The binder covered a surface built from helices and loops of its target, an RNA-binding protein from a Candidatus Methanomethylophilaceae archaeon. A patch of prolines and other nonpolar side chains lay there among several acidic residues. The sequence used may be just one domain of the protein.

Target sequence: MKGLKDDVKEVSEALAEAEKKRELALAESRKIIRLSKNAIHAIHVGSDPSEIMKEMEENLDAMASKLSEDMLLSGPAADAMMEFTEAELLYDVIEDARLRSPEELNVTPQAWIMGLADTVGEIRRVIVGSLMDGDRKRAKALFAAMEDIAEEILMFDVPDAVIPLRRKQDIVRGIVEKTRSDMLNASLR

The starting design was a minibinder of 67 residues: RRDRARRNFRYQLAFFRELLAYSDDFDRAVRIAYRFLAAFRRAYPDLYGPARDYLEREIARFRARRR

Here is the predicted structure of the unmutated complex.
């Protein structure tokens, strides 16, 4: 049975290495998600998110370079990429900038589209705030951007196993209708 | 960096395969794929040609299977 002992040792070492990578993925993902939520909060309270966004971009690039493609396509790293995308694209919308692509953000296309869908809710939050402030011009511009984003999200017709988007599409559809009603009500005043 | 470019290229190719293989509306999937290719071209112009060539081969392959 010579070689069986070496084979068992080799498998044991591979399992230990896989567990180490999984724990790294969890730790990096939690940090990116926390930074992304902090950036979204900063945007909503009118604080400058630039330093938070720089840190989350550095952490995302570090995570992407350390983890395998399989680990980046699913699980906690994919969740982190999705939250990261939401924060970055919300900032692009608020700044009336071109939406950055998945490649520019260094995220998978799957995480990008899911994060974009989640951005719609954050845009609504800014629109409602603008209407409360009486800034109808800003609210109209943001609502037009919301409608364009929603059209793109609602275009996808793939199984949830590929991109788990169906629930998000339902939410996006509802948010657009609710925001349209808010825009109409504001115009009647 | 070159590592980032190669990683994003592989992401894009995998996305094309999944989109074309699993979409119920193939013509819509093709339109979506070309929109992502256009964004990819802006980020990685040197890799646009290979990405486009891959997409067009996969479109032809999946069309032949549907007929």
């Amino acid at each position: 049975m010579k070689g069986l002992k070496d084979d068992v040792k080799e498998v044991s070492e591979a399992l230990a290495e896989a567990e180490k990578k999984r724990e790294l993925a969890l730790a990096e993902s939690r940090k990116i998600i926390r930074l992304s939520k902090n950036a979204i909060h900063a945007i909503h309270v009118g604080s400058d998110p630039s330093e938070i966004m720089k840190e989350m971009e550095e952490n995302l690039d570090a995570m992407a370079s350390k983890l395998s493609e399989d680990m980046l396509l699913s699980g906690p790293a994919a969740d982190a990429m999705m939250e990261f995308t939401e924060a970055e694209l919300l900032y692009d919308v608020i700044e009336d900038a071109r939406l950055r692509s998945p490649e520019e953000l260094n995220v998978t296309p799957q995480a990008w589209i899911m994060g974009l869908a989640d951005t719609v809710g954050e845009i609504r939050r800014v629109i409602v705030g603008s209407l409360m402030d009486g800034d109808r011009k800003r609210a109209k511009a943001l609502f037009a951007a919301m409608e364009d984003i929603a059209e793109e999200i609602l275009m996808f017709d793939v199984p949830d196993a590929v991109i788990p988007l169906r629930r998000k599409q339902d939410i996006v559809r509802g948010i657009v209708e609710k925001t349209r009603s808010d825009m109409l009500n504001a115009s009647l005043r | 960096r070159r590592d980032r470019a190669r990683r994003n290229f592989r992401y894009q190719l995998a996305f094309f395969r999944e989109l074309l293989a699993y979409s119920d509306d193939f013509d819509r999937a093709v339109r979506i794929a070309y929109r992502f290719l256009a964004a990819f071209r802006r980020a990685y112009p040197d890799l646009y040609g290979p990405a486009r060539d891959y997409l067009e081969r996969e479109i032809a392959r999946f069309r032949a299977r549907r007929r």

Binder helix 1 ran past target A64 and E69 and along the stretch from E103 to Q110, ending near target P159 and V162. The binder loop that followed met target D157. Helix 2 set F36 against target P102, P109, W112 and F156, and its R35 formed a salt bridge with target E152. All structures and binding effects described here came from calculation, not from experiment. Each step made one mutation in the current lead, meaning the best design up to that point.

Step 1 was A43K in binder helix 2, and predicted binding was weaker. The alanine had rested against target E103. A lysine might seem a good partner for that glutamate, but the variant could not be placed reliably on the target, perhaps because the site had room only for a small side chain.

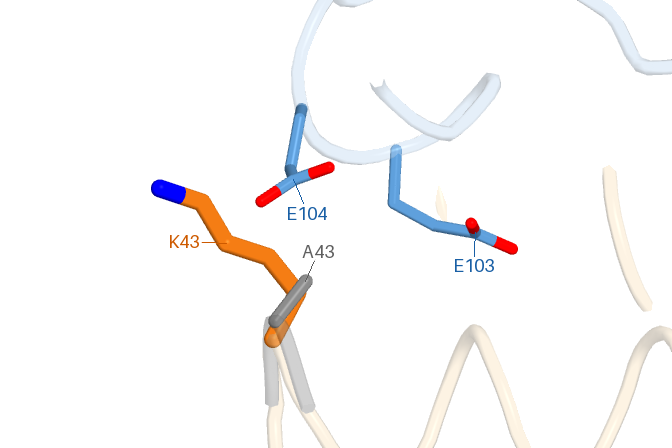
Binder mutation A43K, with the old side chain in gray, the new one in orange, and target E103 and E104 in blue. These views use one predicted model apiece and draw its polar contacts as dashes; the text follows the consensus of the predictions, so the two can differ.

In step 2, N8K in helix 1 scored below the starting design. Binder N8 had touched target E103 and made a hydrogen bond to target N106. With lysine, the binding mode became uncertain. The longer, charged side chain probably could not reproduce the fit of the short amide.

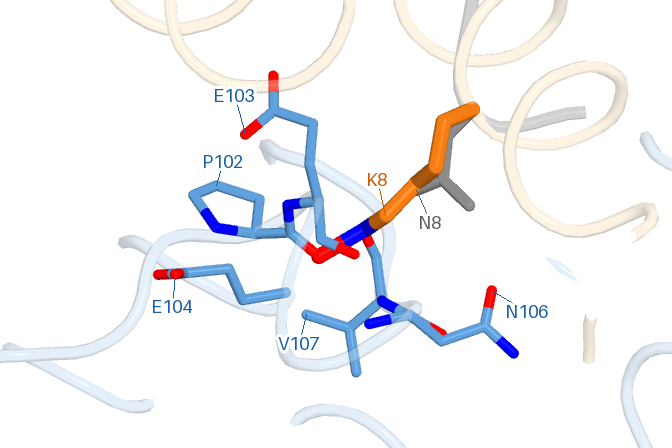
Binder N8K beside target P102, E103, E104, N106 and V107.

With Y11L in step 3, predicted affinity was lower. This helix 1 tyrosine had lain against target V107 and T108, and the leucine variant gave no dependable complex. Leucine is nonpolar but lacks both the flat ring and the hydroxyl, so hydrophobicity alone appeared insufficient here.

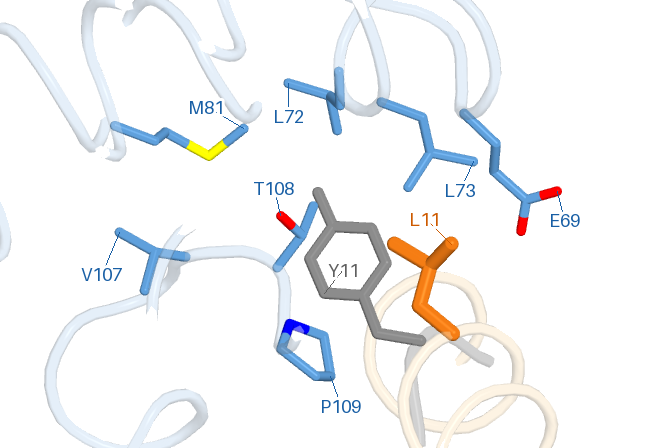
Binder Y11L among target L72, L73, M81, V107 and T108.

Step 4 introduced Y22D at the end of helix 1, and the modelled interface deteriorated. The tyrosine had covered target P159 and V162, whereas the variant had no clear position on the target. A small, charged aspartate was plausibly a poor match for those nonpolar loop residues.

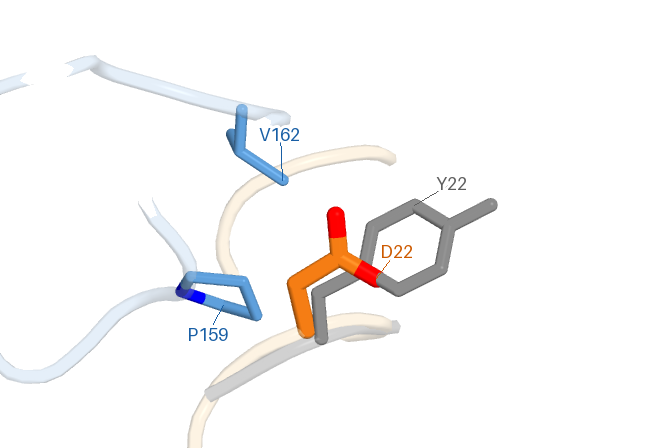
Binder Y22D near target P159 and V162, with the variant laid onto the earlier design's pose.

The F15S variant of step 5 was expected to be a weaker binder. From helix 1, F15 had pressed against target P109 and Q110. Serine offers little of the nonpolar surface of a phenyl ring, which may be why no trustworthy arrangement emerged. The starting design remained the current lead.

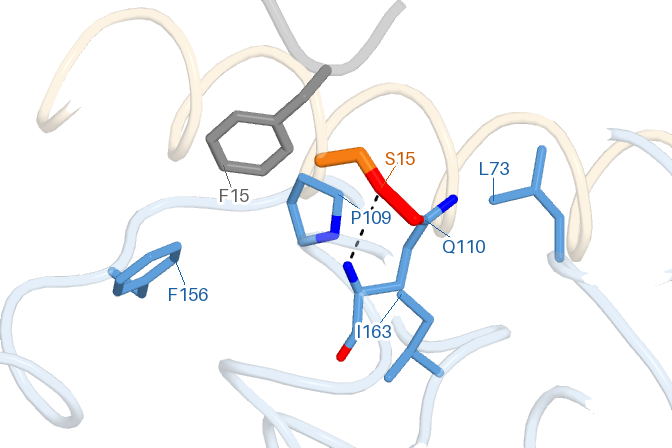
Binder F15S with target L73, P109, Q110, F156 and I163.

Step 6 made E58Q in helix 3, and the modelled interface improved greatly. Neither the glutamate nor the glutamine kept up any contact with the target, but binder F15 and F36 both gained contact with target I113. Removing a negative charge may have helped the nonpolar patch seat indirectly, although the contacts did not show how. E58Q was carried forward in the current lead.

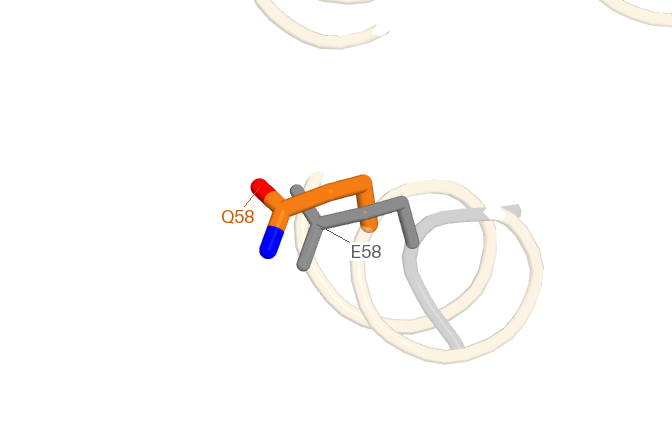
Binder E58Q, with no target residue close enough to be drawn.

In step 7, R7S scored far below the new lead. The arginine, in helix 1, had leaned on target A64, and with serine the binder's placement was unresolved. Arginine can pack through the carbon atoms of its long side chain, and serine probably lacked that reach.

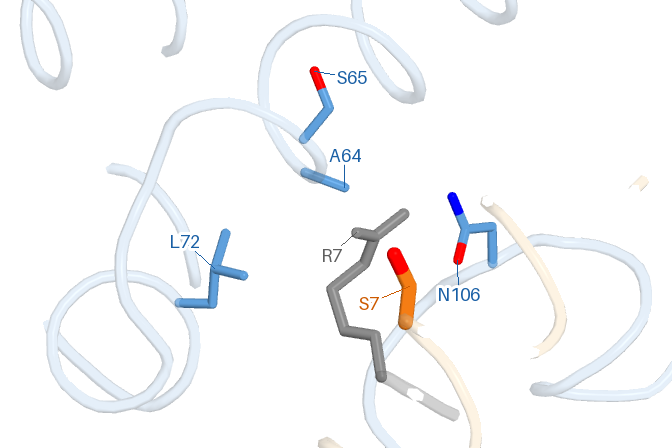
Binder R7S near target A64, S65, L72 and N106.

Step 8 tried N8R, and predicted binding was much weaker. The lead's asparagine had met target E103 and hydrogen-bonded to N106, while the arginine variant yielded no reliable complex. As with lysine, a nearby glutamate did not make a positive residue favorable, which suggested that fit mattered more than charge.

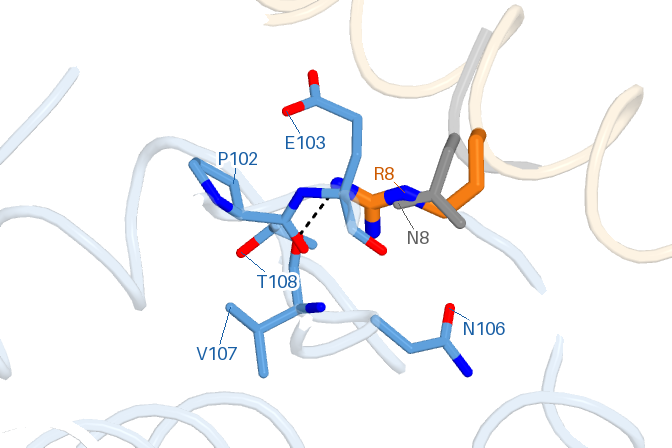
Binder N8R alongside target P102, E103, N106, V107 and T108.

After Y11Q in step 9, the modelled interface deteriorated sharply. The tyrosine had contacted target V107 and T108, but the glutamine's contacts could not be established. Both a polar and an aliphatic replacement had now fallen short, pointing to a need for the size and shape of the aromatic side chain.

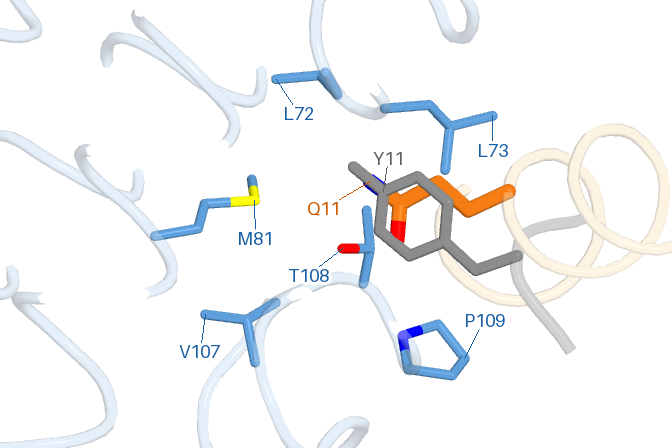
Binder Y11Q with target L72, L73, M81, V107, T108 and P109.

Step 10, R10P, gave a far lower predicted affinity. Binder R10 had lain against target E69, and the variant found no well-defined place on the target. Proline lacks the backbone amide hydrogen that a helix uses, so it may have distorted helix 1 as well as removing a positive side chain next to an acidic one.

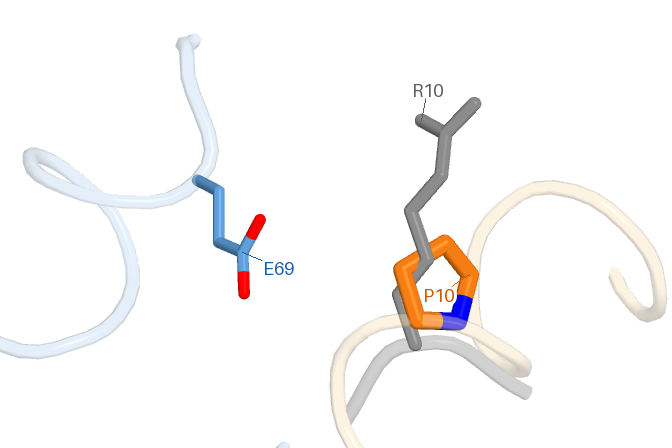
Binder R10P opposite target E69.

N8Y, in step 11, was expected to make a much weaker binder. No credible binding mode replaced the one in which N8 met target E103 and N106. Tyrosine can form hydrogen bonds, but its hydroxyl sits at the far end of a bulky ring, probably too far out for this site.

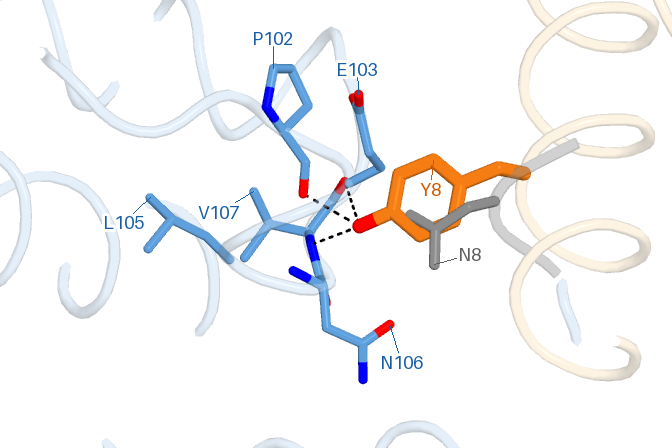
Binder N8Y next to target P102, E103, L105, N106 and V107.

Step 12 brought F15H, which scored far below the current lead. The phenylalanine had been in contact with target P109, Q110 and I113, and the histidine variant could not be positioned with any certainty. Histidine keeps a ring but is smaller and more polar. Together with the serine result, this suggested a need for a large hydrophobic side chain.

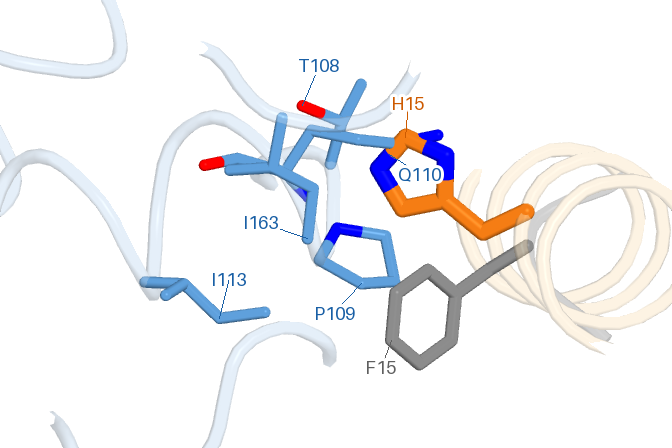
Binder F15H near target T108, P109, Q110, I113 and I163, with the variant overlaid on the earlier design's pose.

With F40N in step 13, predicted binding was far weaker. In helix 2, F40 had rested on target E103, and with asparagine the complex was poorly defined. Although glutamate is charged at its tip, its methylene groups offer a packing surface that a phenyl ring likely covered better than a small amide.

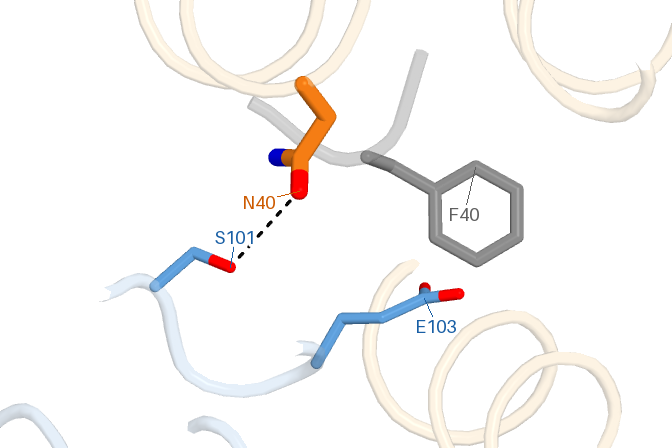
Binder F40N beside target S101 and E103.

Step 14 made R28H in helix 2, and predicted affinity was much higher. The arginine had only grazed target M155 and D157. Histidine hydrogen-bonded to the backbone of both and also packed against D157, so its compact ring seemed better suited to this edge of the target loop than a long, flexible chain. Elsewhere, binder Y11 gained contact with target M81. Binder R4 lost its hydrogen bond to the target E104 backbone, E18 lost its bond to target Q110, and Y22 lost contact with target P159. R28H joined E58Q in the current lead.

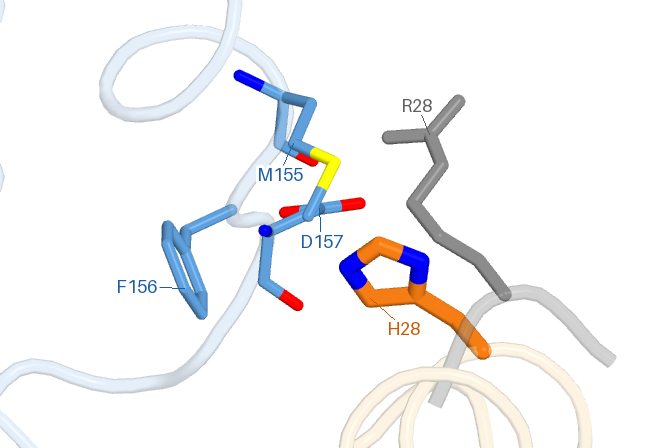
Binder R28H with target M155, F156 and D157.

In step 15, D24R in the loop after helix 1 caused the modelled interface to deteriorate markedly. The aspartate had just brushed target P159, whereas the arginine lay against target D157 and shared a backbone-to-backbone hydrogen bond with it. Binder Y11 also gained contact with target E69, and Q12 with target E103 and P109. However, binder N8 lost both its contact with target E103 and its hydrogen bond to N106, and Y11 left target M81. Those losses may have outweighed the gains.

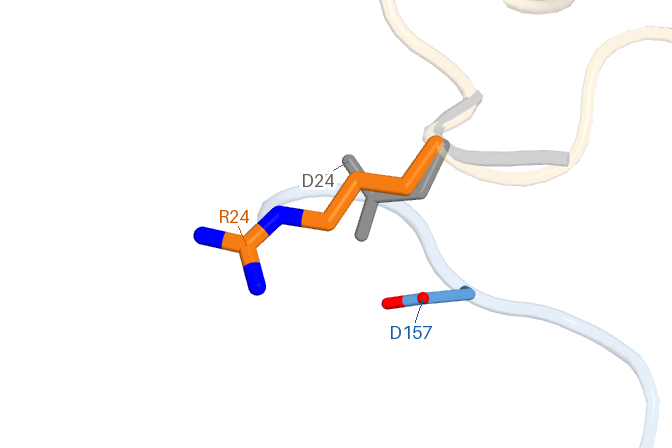
Binder D24R by target D157, with the old binder laid onto the new pose.

Step 16 was S23A in the same loop, and predicted affinity was much lower. The serine had made only marginal contact with target V158, P159 and V162, yet the alanine variant had no dependable placement. Such light contacts did not explain so large an effect. The hydroxyl may have helped to shape the binder's own loop.

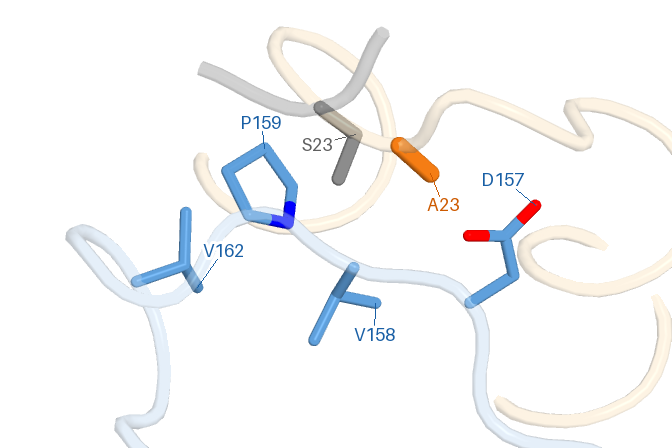
Binder S23A near target D157, V158, P159 and V162.

R61E, made in helix 3 at step 17, scored far below the current lead. Neither residue engaged the target steadily. Binder E18 regained its hydrogen bond to target Q110 while Y11 lost target M81, shifts that hardly accounted for the outcome. Reversing the charge might have disturbed the binder's internal interactions or its attraction to an acidic surface.

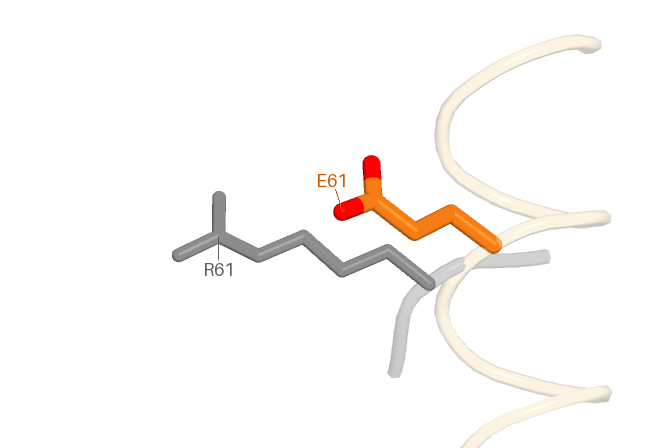
Binder R61E, with no target residue near enough to appear.

Step 18 tested N8Q, and predicted binding was much weaker. Glutamine kept the contact with target E103 and the hydrogen bond to N106. Binder R4 even gained hydrogen bonds to the backbone of target E103 and E104, as did R7 to that of target A64. The contacts therefore left the result unexplained. Every replacement tried at position 8 was larger than asparagine, so even one extra methylene may have strained the fit.

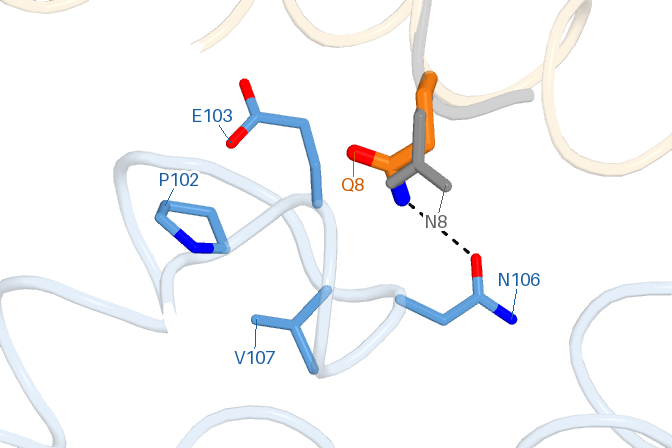
Binder N8Q with target P102, E103, N106 and V107.

The best design overall carried E58Q and R28H. It scored far above the starting design, and its interface was predicted with confidence.

Final sequence: RRDRARRNFRYQLAFFRELLAYSDDFDHAVRIAYRFLAAFRRAYPDLYGPARDYLERQIARFRARRR

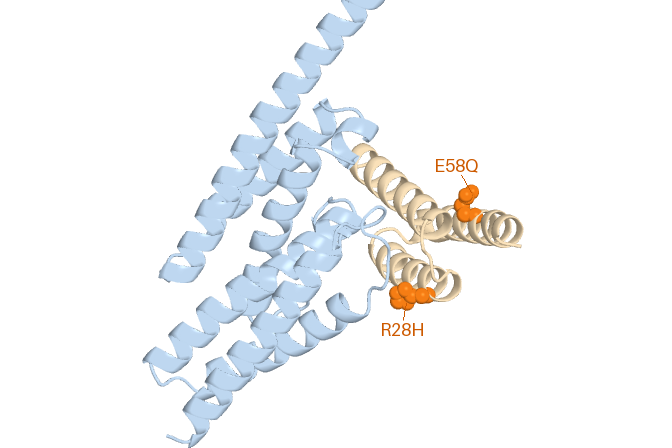
The whole final complex, with the target in pale blue, the binder in pale orange and the changed side chains, H28 and Q58, as orange spheres.

Taken together, the predictions favored a binder that laid aromatic side chains over the target's nonpolar patch. In the final model, binder Y11 contacted target L72, M81, V107 and T108, and binder F15 contacted target P109, Q110, I113 and I163. Neither tolerated the smaller replacements tried. Binder F36 covered target P102, P109, W112, I113 and F156, with I32 on target F156 and R35 paired with target E152, though these positions were never varied.

Around that patch, the predictions favored closely fitted side chains on the binder: a short asparagine at 8 for target N106, a histidine at 28 for the backbone of target M155 and D157, and a phenylalanine at 40 and a small alanine at 43 against target E103. They also favored keeping binder R7, R10, Y22, S23 and D24. In helix 3, away from the interface, glutamine at 58 and arginine at 61 were each preferred to glutamate.

The changes to avoid, on these predictions, were shrinking the aromatics or making them more polar, enlarging position 8, putting proline in helix 1, and adding a positive residue simply because an acidic target residue lay nearby.